# Designing a minibinder against a GNAT family N-acetyltransferase

The target was a GNAT family N-acetyltransferase from a Rhodospirillaceae bacterium.

Target sequence: MNTALQTLETERLILRPFVAADLAALTPIYGDAAVMAIRKLGVQTPAQTELELVAIIDHWARHGFGLWAVLDRRGGALLGECGLRYRAPVQAEDSEIEISYGLATAAWGRGLATEASLAAMAHGFDVIGLTEIVAVAKASNQASHWVMEKLGMHLAETWGRDGLGRVKYIVNAEEFKKPAMRKTIHEAL

Starting binder sequence: PPKGFPGYERGPLPLEDLLEYLFAMVDEGYSREEIIEVIRRNVRNPREQRIILKILEEYIKAKQ

This is the structural model for those sequences.
Amino acid sequence: MNTALQTLETERLILRPFVAADLAALTPIYGDAAVMAIRKLGVQTPAQTELELVAIIDHWARHGFGLWAVLDRRGGALLGECGLRYRAPVQAEDSEIEISYGLATAAWGRGLATEASLAAMAHGFDVIGLTEIVAVAKASNQASHWVMEKLGMHLAETWGRDGLGRVKYIVNAEEFKKPAMRKTIHEAL
Amino acid sequence: PPKGFPGYERGPLPLEDLLEYLFAMVDEGYSREEIIEVIRRNVRNPREQRIILKILEEYIKAKQ
């Protein structure tokens, strides 16, 4: 796989495809209780993190896009993951494509999830040619809702009950590329 | 088994939901053969299958 062709750069970040050697740096991130508090199964064992990494790399190999390793542009430290994947990779052709991210606590509160996600989504729409991207989150995960709104996504569906509540946000390529969403705010002047 | 198996109602099973389902199968005493069949049905990559089996073995040991 030629990672140089699929590397994204932002003001503060480098996003590159994951490689197997990333396992050592990724393991403590997914072993962190604060990072994983919103996940169904909580913190991951090293074997569970290995499964996740193998699946991420396989997704890149099969589809030409996936979850990026998110690196701090200064010093290259792995901060976590961000990117695009089929929600149901076994039968990917019939499933929605979601934006997903998970960053170490040191990266929180700095707008980095939004910065990474915006770059990933622009690549998905502009380079991969995706037509629509979704995000699914727990209803209680307010931080993810704020990120989705900053990405220009809108609430499409709510589902579940009693702590199992979920929300689905959605955006299509035309809505994402439309400067008028930002211009609409200015045009109201 | 968990209510409303994800693979039947909303399409194929995400790996996290598959692991949750497999842990429940272990807890309920399903045979190794039955568990392997669920893995094979939901996971095409043989390397992922082997890692899932390792995860289940660790889960079983942790409950002893």

All structures and binding effects described here were predicted by computation, not measured in the laboratory.

## E to R at position 58

Compared with the starting design, which served as the first template, E to R at position 58 was computed to be strongly negative for binding. The glutamate, in the binder's third helix, had only grazed target T45 and A47. With arginine, the binder could not be placed reliably on the target. The mutation reversed the charge and lengthened the side chain, but the faint original contacts did not explain so large a loss.

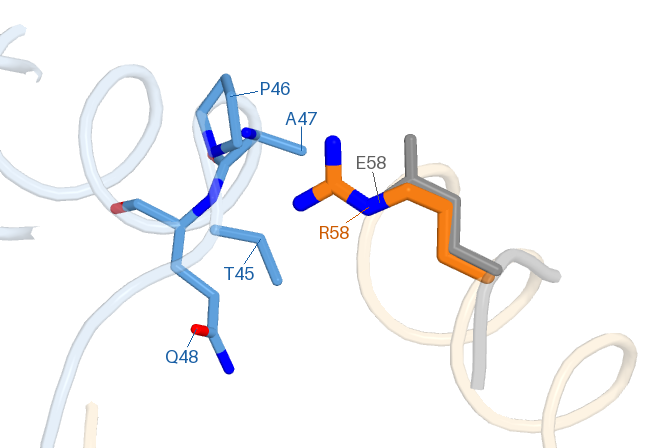
E to R at position 58, laid onto the template's pose near target T45, P46, A47 and Q48, with the old side chain gray, the new one orange and target residues blue. Throughout, dashed lines are the polar contacts of just the one model drawn; a bond that most other predictions lack is treated as absent in the text.

## I to N at position 51

I to N at position 51 was predicted to make the binder bind much worse. The isoleucine, also in the third helix, had packed against E50, L51 and V54 on a target helix, whereas the variant had no dependable binding pose. Asparagine offers less nonpolar surface, and its amide needs hydrogen-bond partners that leucine and valine side chains cannot supply. The mutation probably disrupted a hydrophobic patch, and the template was retained.

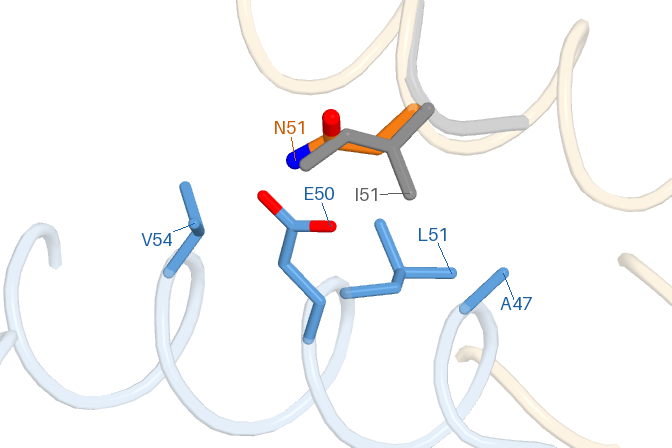
I to N at position 51, laid onto the template's pose beside target A47, E50, L51 and V54.

## E to Y at position 58

E to Y at position 58 was highly unfavorable for predicted binding. The glutamate's light contact with target T45 and A47 again gave way to a complex that could not be modelled with confidence. Since tyrosine is neutral, an added positive charge could not account for both results at this position. Each replacement removed a negative charge and added bulk, and either change might have mattered. E58 stayed in the template.

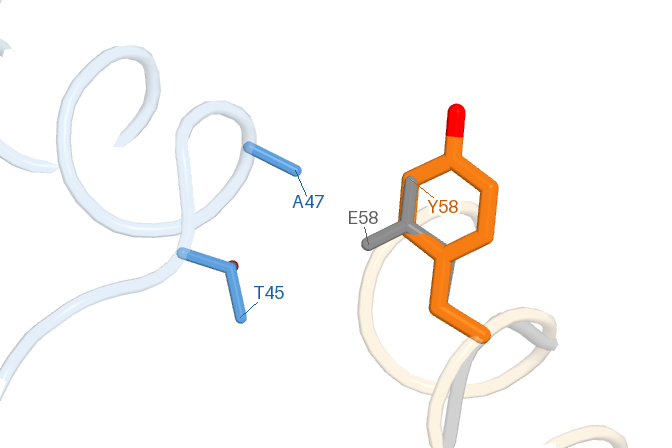
E to Y at position 58, laid onto the template's pose near target T45 and A47.

## N to L at position 45

N to L at position 45 was a winner for predicted binding. In the loop before the binder's third helix, asparagine had merely brushed target V54 and D58. Leucine packed against D58, although binder I51 lost its packing against target V54. Even a charged residue has carbon atoms against which a nonpolar group can rest, and this closer fit may have outweighed the lost contact. The variant became the template.

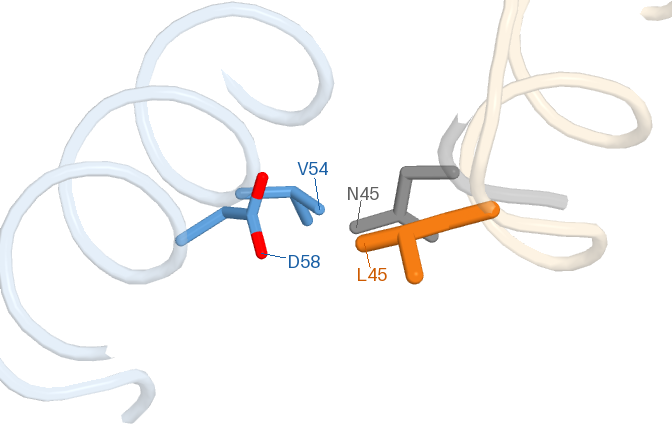
N to L at position 45, with target V54 and D58.

## E to Y at position 16

The computed effect of E to Y at position 16 was a large reduction in binding. From the binder's first helix, the glutamate had packed against K40 and L41 in a target loop, and in the starting design it had also hydrogen-bonded to their backbone. The tyrosine variant yielded no reliable pose. A carboxylate can accept hydrogen bonds from backbone amides and complement a nearby lysine, roles that a bulky neutral ring was unlikely to fill. The mutation was discarded.

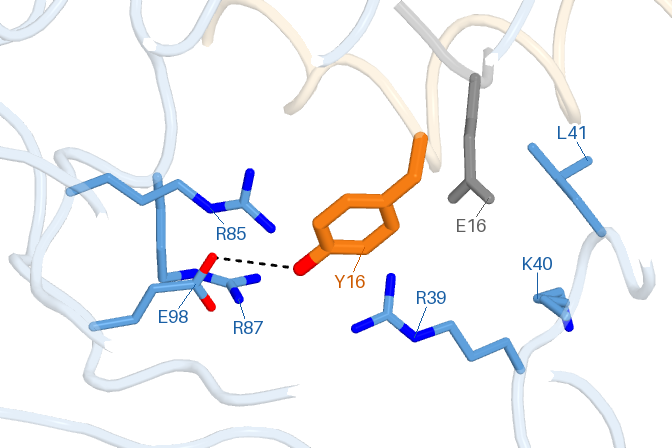
E to Y at position 16, with target R39, K40, L41, R85, R87 and E98.

## E to R at position 48

Against the template, E to R at position 48 was computed to be strongly negative for binding. This third-helix glutamate had packed on target L51 and V54 while lying near the like charge of target D58. Arginine might have turned that repulsion into attraction, yet no trustworthy pose emerged. Its large, charged end group may have been poorly suited to the neighboring nonpolar surface. The template was unchanged.

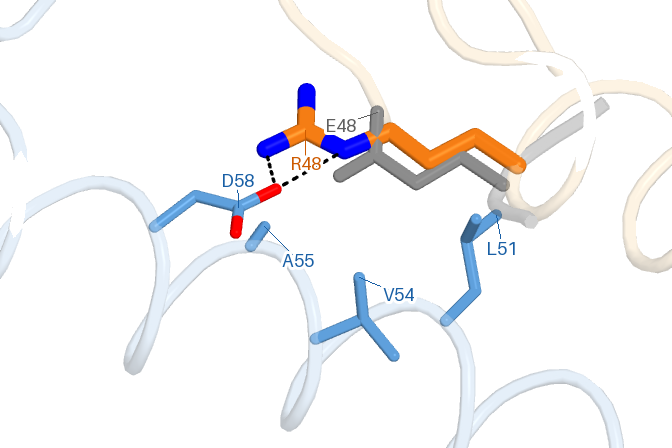
E to R at position 48, with target L51, V54, A55 and D58.

## R to K at position 44

R to K at position 44 made the modelled binding worse. In the template, this loop arginine formed a salt bridge with target D58 and packed against target R62 despite their like charges. Lysine lost these interactions and only skimmed target V90, while binder P12 gained packing against target Q91. Keeping the positive charge was apparently insufficient: arginine's longer reach and flat guanidinium group probably suited this site better. R44 was kept.

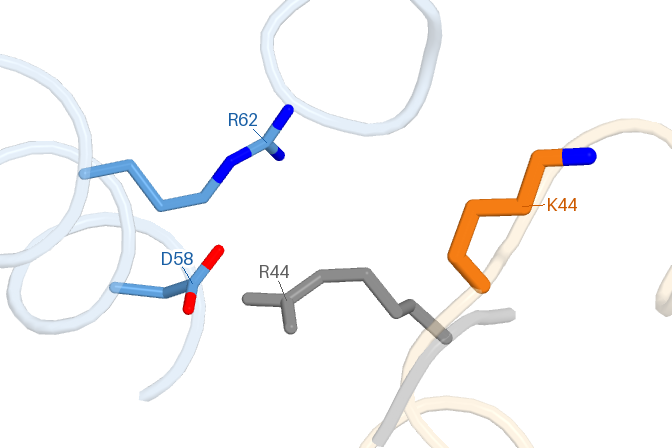
R to K at position 44, with target D58 and R62.

## E to Q at position 28

E to Q at position 28 was favorable for predicted binding. Neither side chain at this first-helix position made persistent contact with the target, so the contacts offered no explanation. The mutation removed a negative charge with little change in size, and might have acted through the binder's overall charge or helix stability. Q28 joined L45 in the new template.

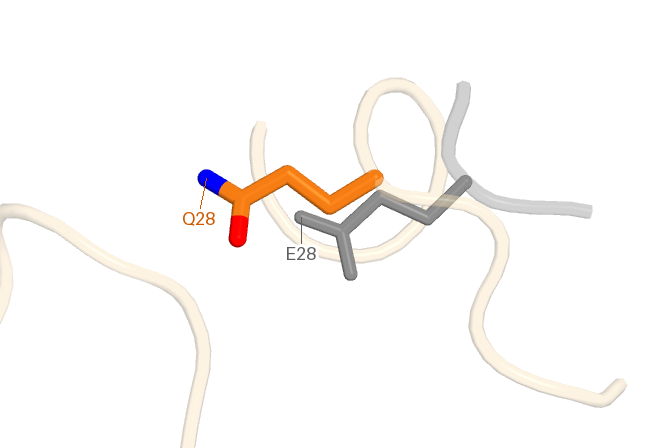
E to Q at position 28, with no target residue close enough to be drawn.

## E to M at position 48

E to M at position 48 counted as a winner in the binding predictions. Glutamate had rested on target L51 and V54, close to the negative charge of target D58. Methionine preserved the packing, extended it to target A55 and removed the like-charge pairing. Its flexible, nonpolar chain probably matched this face of the target helix better, although the contributions of packing and charge could not be separated. M48 was carried forward with Q28 and L45.

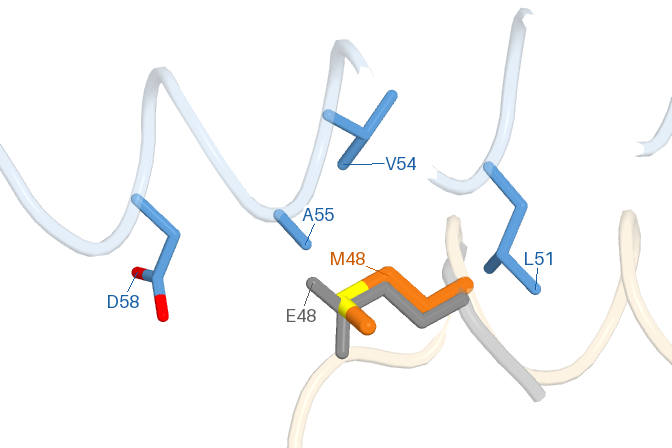
E to M at position 48, with target L51, V54, A55 and D58.

## P to L at position 12

The predicted effect of P to L at position 12 on binding was neutral. Proline, in the loop before the binder's first helix, had lightly touched target P89. Leucine packed against target A88, Q91 and A92, but the added contact brought no clear benefit. Any gain may have been offset by the loss of proline's backbone rigidity. The template kept P12.

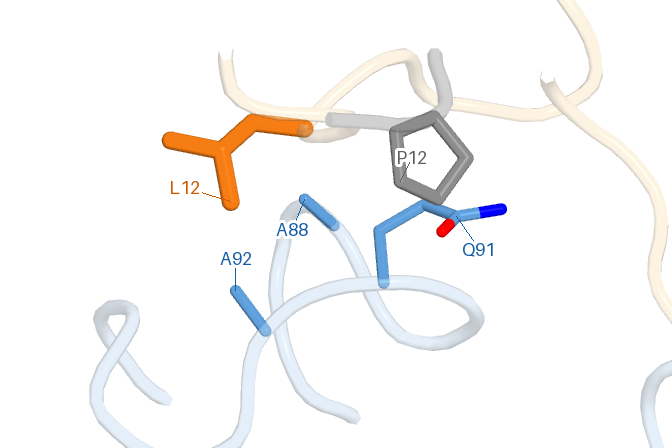
P to L at position 12, with the old binder laid onto the new pose beside target A88, Q91 and A92.

## F to Q at position 23

Relative to the template, F to Q at position 23 was computed to be negative for binding. Both side chains made only glancing contact from the first helix to target L41 and Q48, so the contacts did not account for the decline. The aromatic ring may have supported the binder's own packing or sheltered the interface edge in a way that polar glutamine could not. F23 was retained.

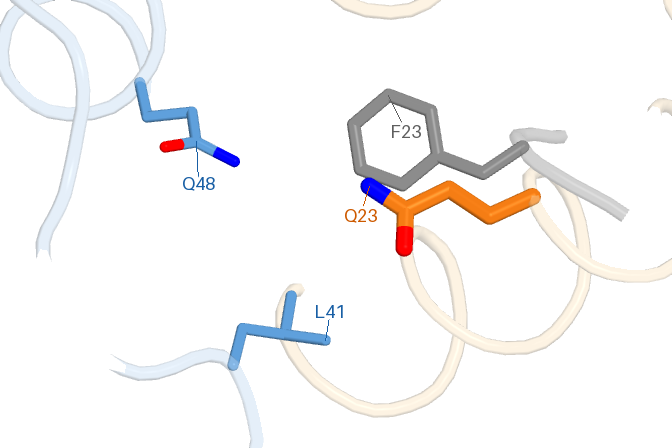
F to Q at position 23, with target L41 and Q48.

## I to M at position 52

With I to M at position 52, the binder was expected to bind about as well as before. Both isoleucine and methionine packed against target L51 from the third helix. This contact seemed to tolerate a change in shape between nonpolar side chains of similar size. With no clear gain, the template kept isoleucine.

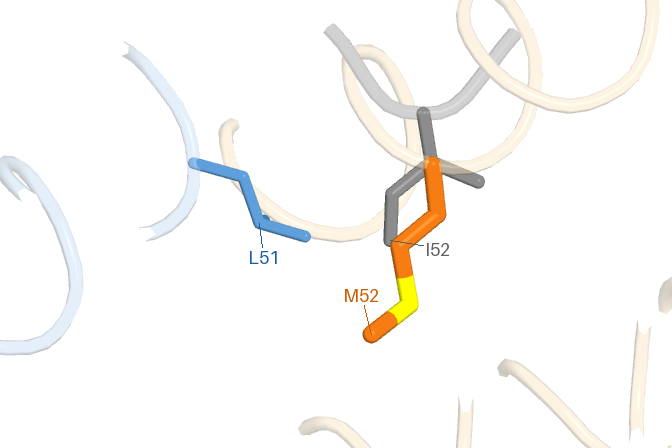
I to M at position 52, with target L51.

## L to M at position 19

L to M at position 19 had no appreciable effect on predicted binding. Leucine in the first helix had spanned target L41 and L51, whereas methionine packed only against L51. Preserving nonpolar contact with L51 was apparently sufficient, perhaps because binder E16 and E20 also lay against target L41. L19 remained in the template.

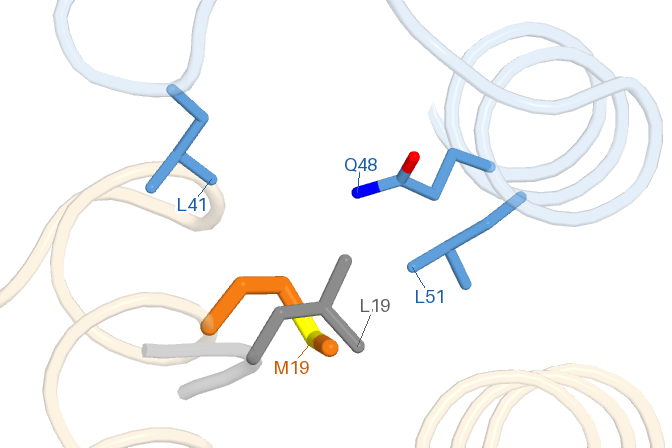
L to M at position 19, with target L41, Q48 and L51.

## M to F at position 48

M to F at position 48 was a loser for predicted binding, by a wide margin. Methionine had covered target L51, V54 and A55. Phenylalanine kept V54 and A55 but exchanged L51 for D58. Elsewhere, binder L45 lost its packing on target D58, and binder R47 lost its salt bridge with target E50. The rigid ring probably disturbed its neighbors, suggesting that hydrophobicity was useful here only with a suitable shape. The mutation was discarded.

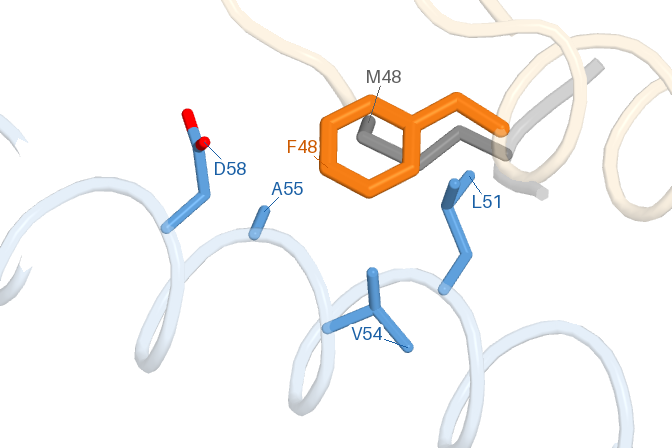
M to F at position 48, with target L51, V54, A55 and D58.

## M to K at position 48

Judged against the template, the modelled effect of M to K at position 48 was a large reduction in binding. Lysine retained methionine's packing on target L51, V54 and A55, and added both packing and a salt bridge with target D58. Binder R44 also ceased to lie near the like charge of target R62. These apparently helpful changes did not explain the loss. As with arginine, the cost of holding a charge beside a nonpolar patch may have exceeded any attraction to D58. The template kept methionine.

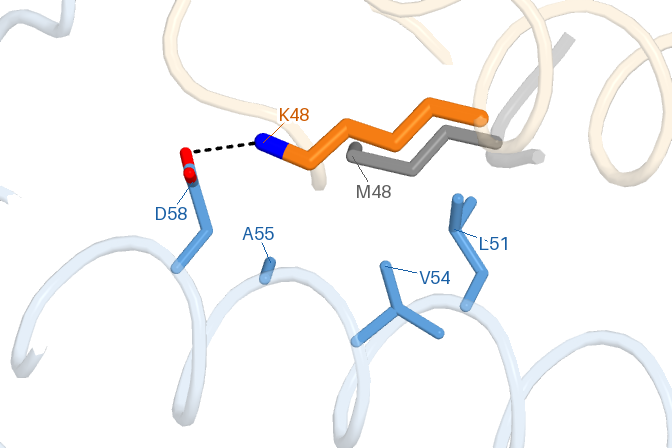
M to K at position 48, with target L51, V54, A55 and D58.

## M to Q at position 48

M to Q at position 48 was computed to be negative for binding, though less so than phenylalanine or lysine. Glutamine kept the packing on target L51 and V54 but lost contact with A55. It resembles methionine in length and flexibility, so the decline probably reflected its polar amide and reduced coverage of the patch. M48 was retained.

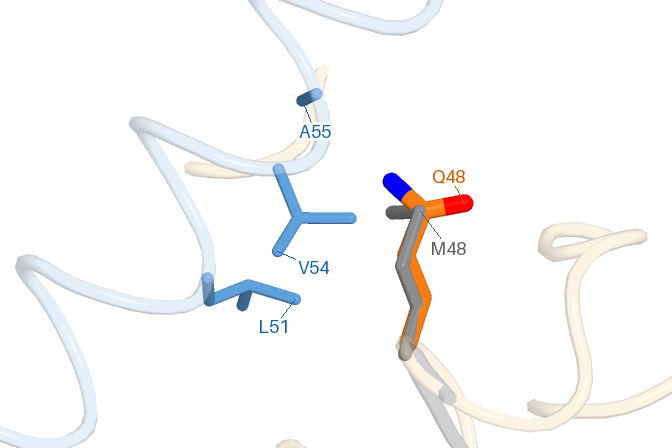
M to Q at position 48, with target L51, V54 and A55.

## The final design and what the target favored

The best design combined E to Q at position 28, N to L at position 45 and E to M at position 48. It was predicted to bind far better than the starting design, with a confidently modelled interface.

Final binder sequence: PPKGFPGYERGPLPLEDLLEYLFAMVDQGYSREEIIEVIRRNVRLPRMQRIILKILEEYIKAKQ

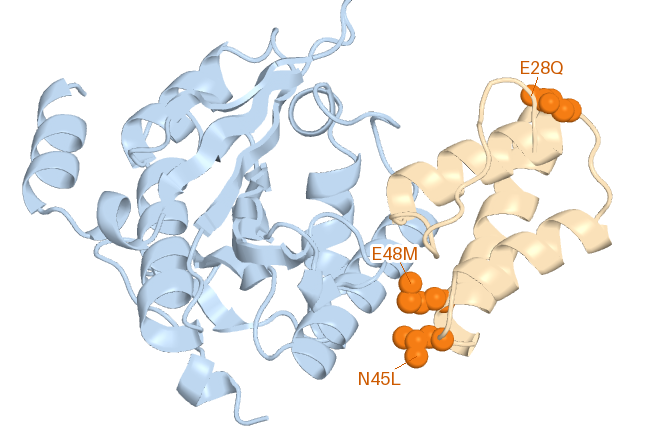
The final complex, with the target pale blue, the binder pale orange and the side chains that differ from the start shown as orange spheres.

The predictions favored nonpolar coverage of the target helix around L51. Binder L15, L19, M48, I51, I52 and I55 all packed against that residue, and I55 also reached target A47 and Q48. Position 48 did best with flexible, nonpolar methionine, while charged, polar or aromatic alternatives fared worse. Position 51 preferred isoleucine to asparagine, and positions 19 and 52 tolerated methionine.

Around this patch, the models favored specific polar partners. Binder E16 hydrogen-bonded to the backbone of target K40 and L41, and binder D17 and E20 formed salt bridges with K40. On the target helix, E50 paired with binder R47, while D58 paired with binder R44 and supported the packing of binder L45. Glutamine at binder position 28 was preferred without any steady target contact.

The predictions argued against tyrosine at binder position 16, lysine at 44, and a positive charge at 48 even when it reached target D58. They also favored keeping binder F23 and E58, whose light contacts understated the predicted cost of replacing them.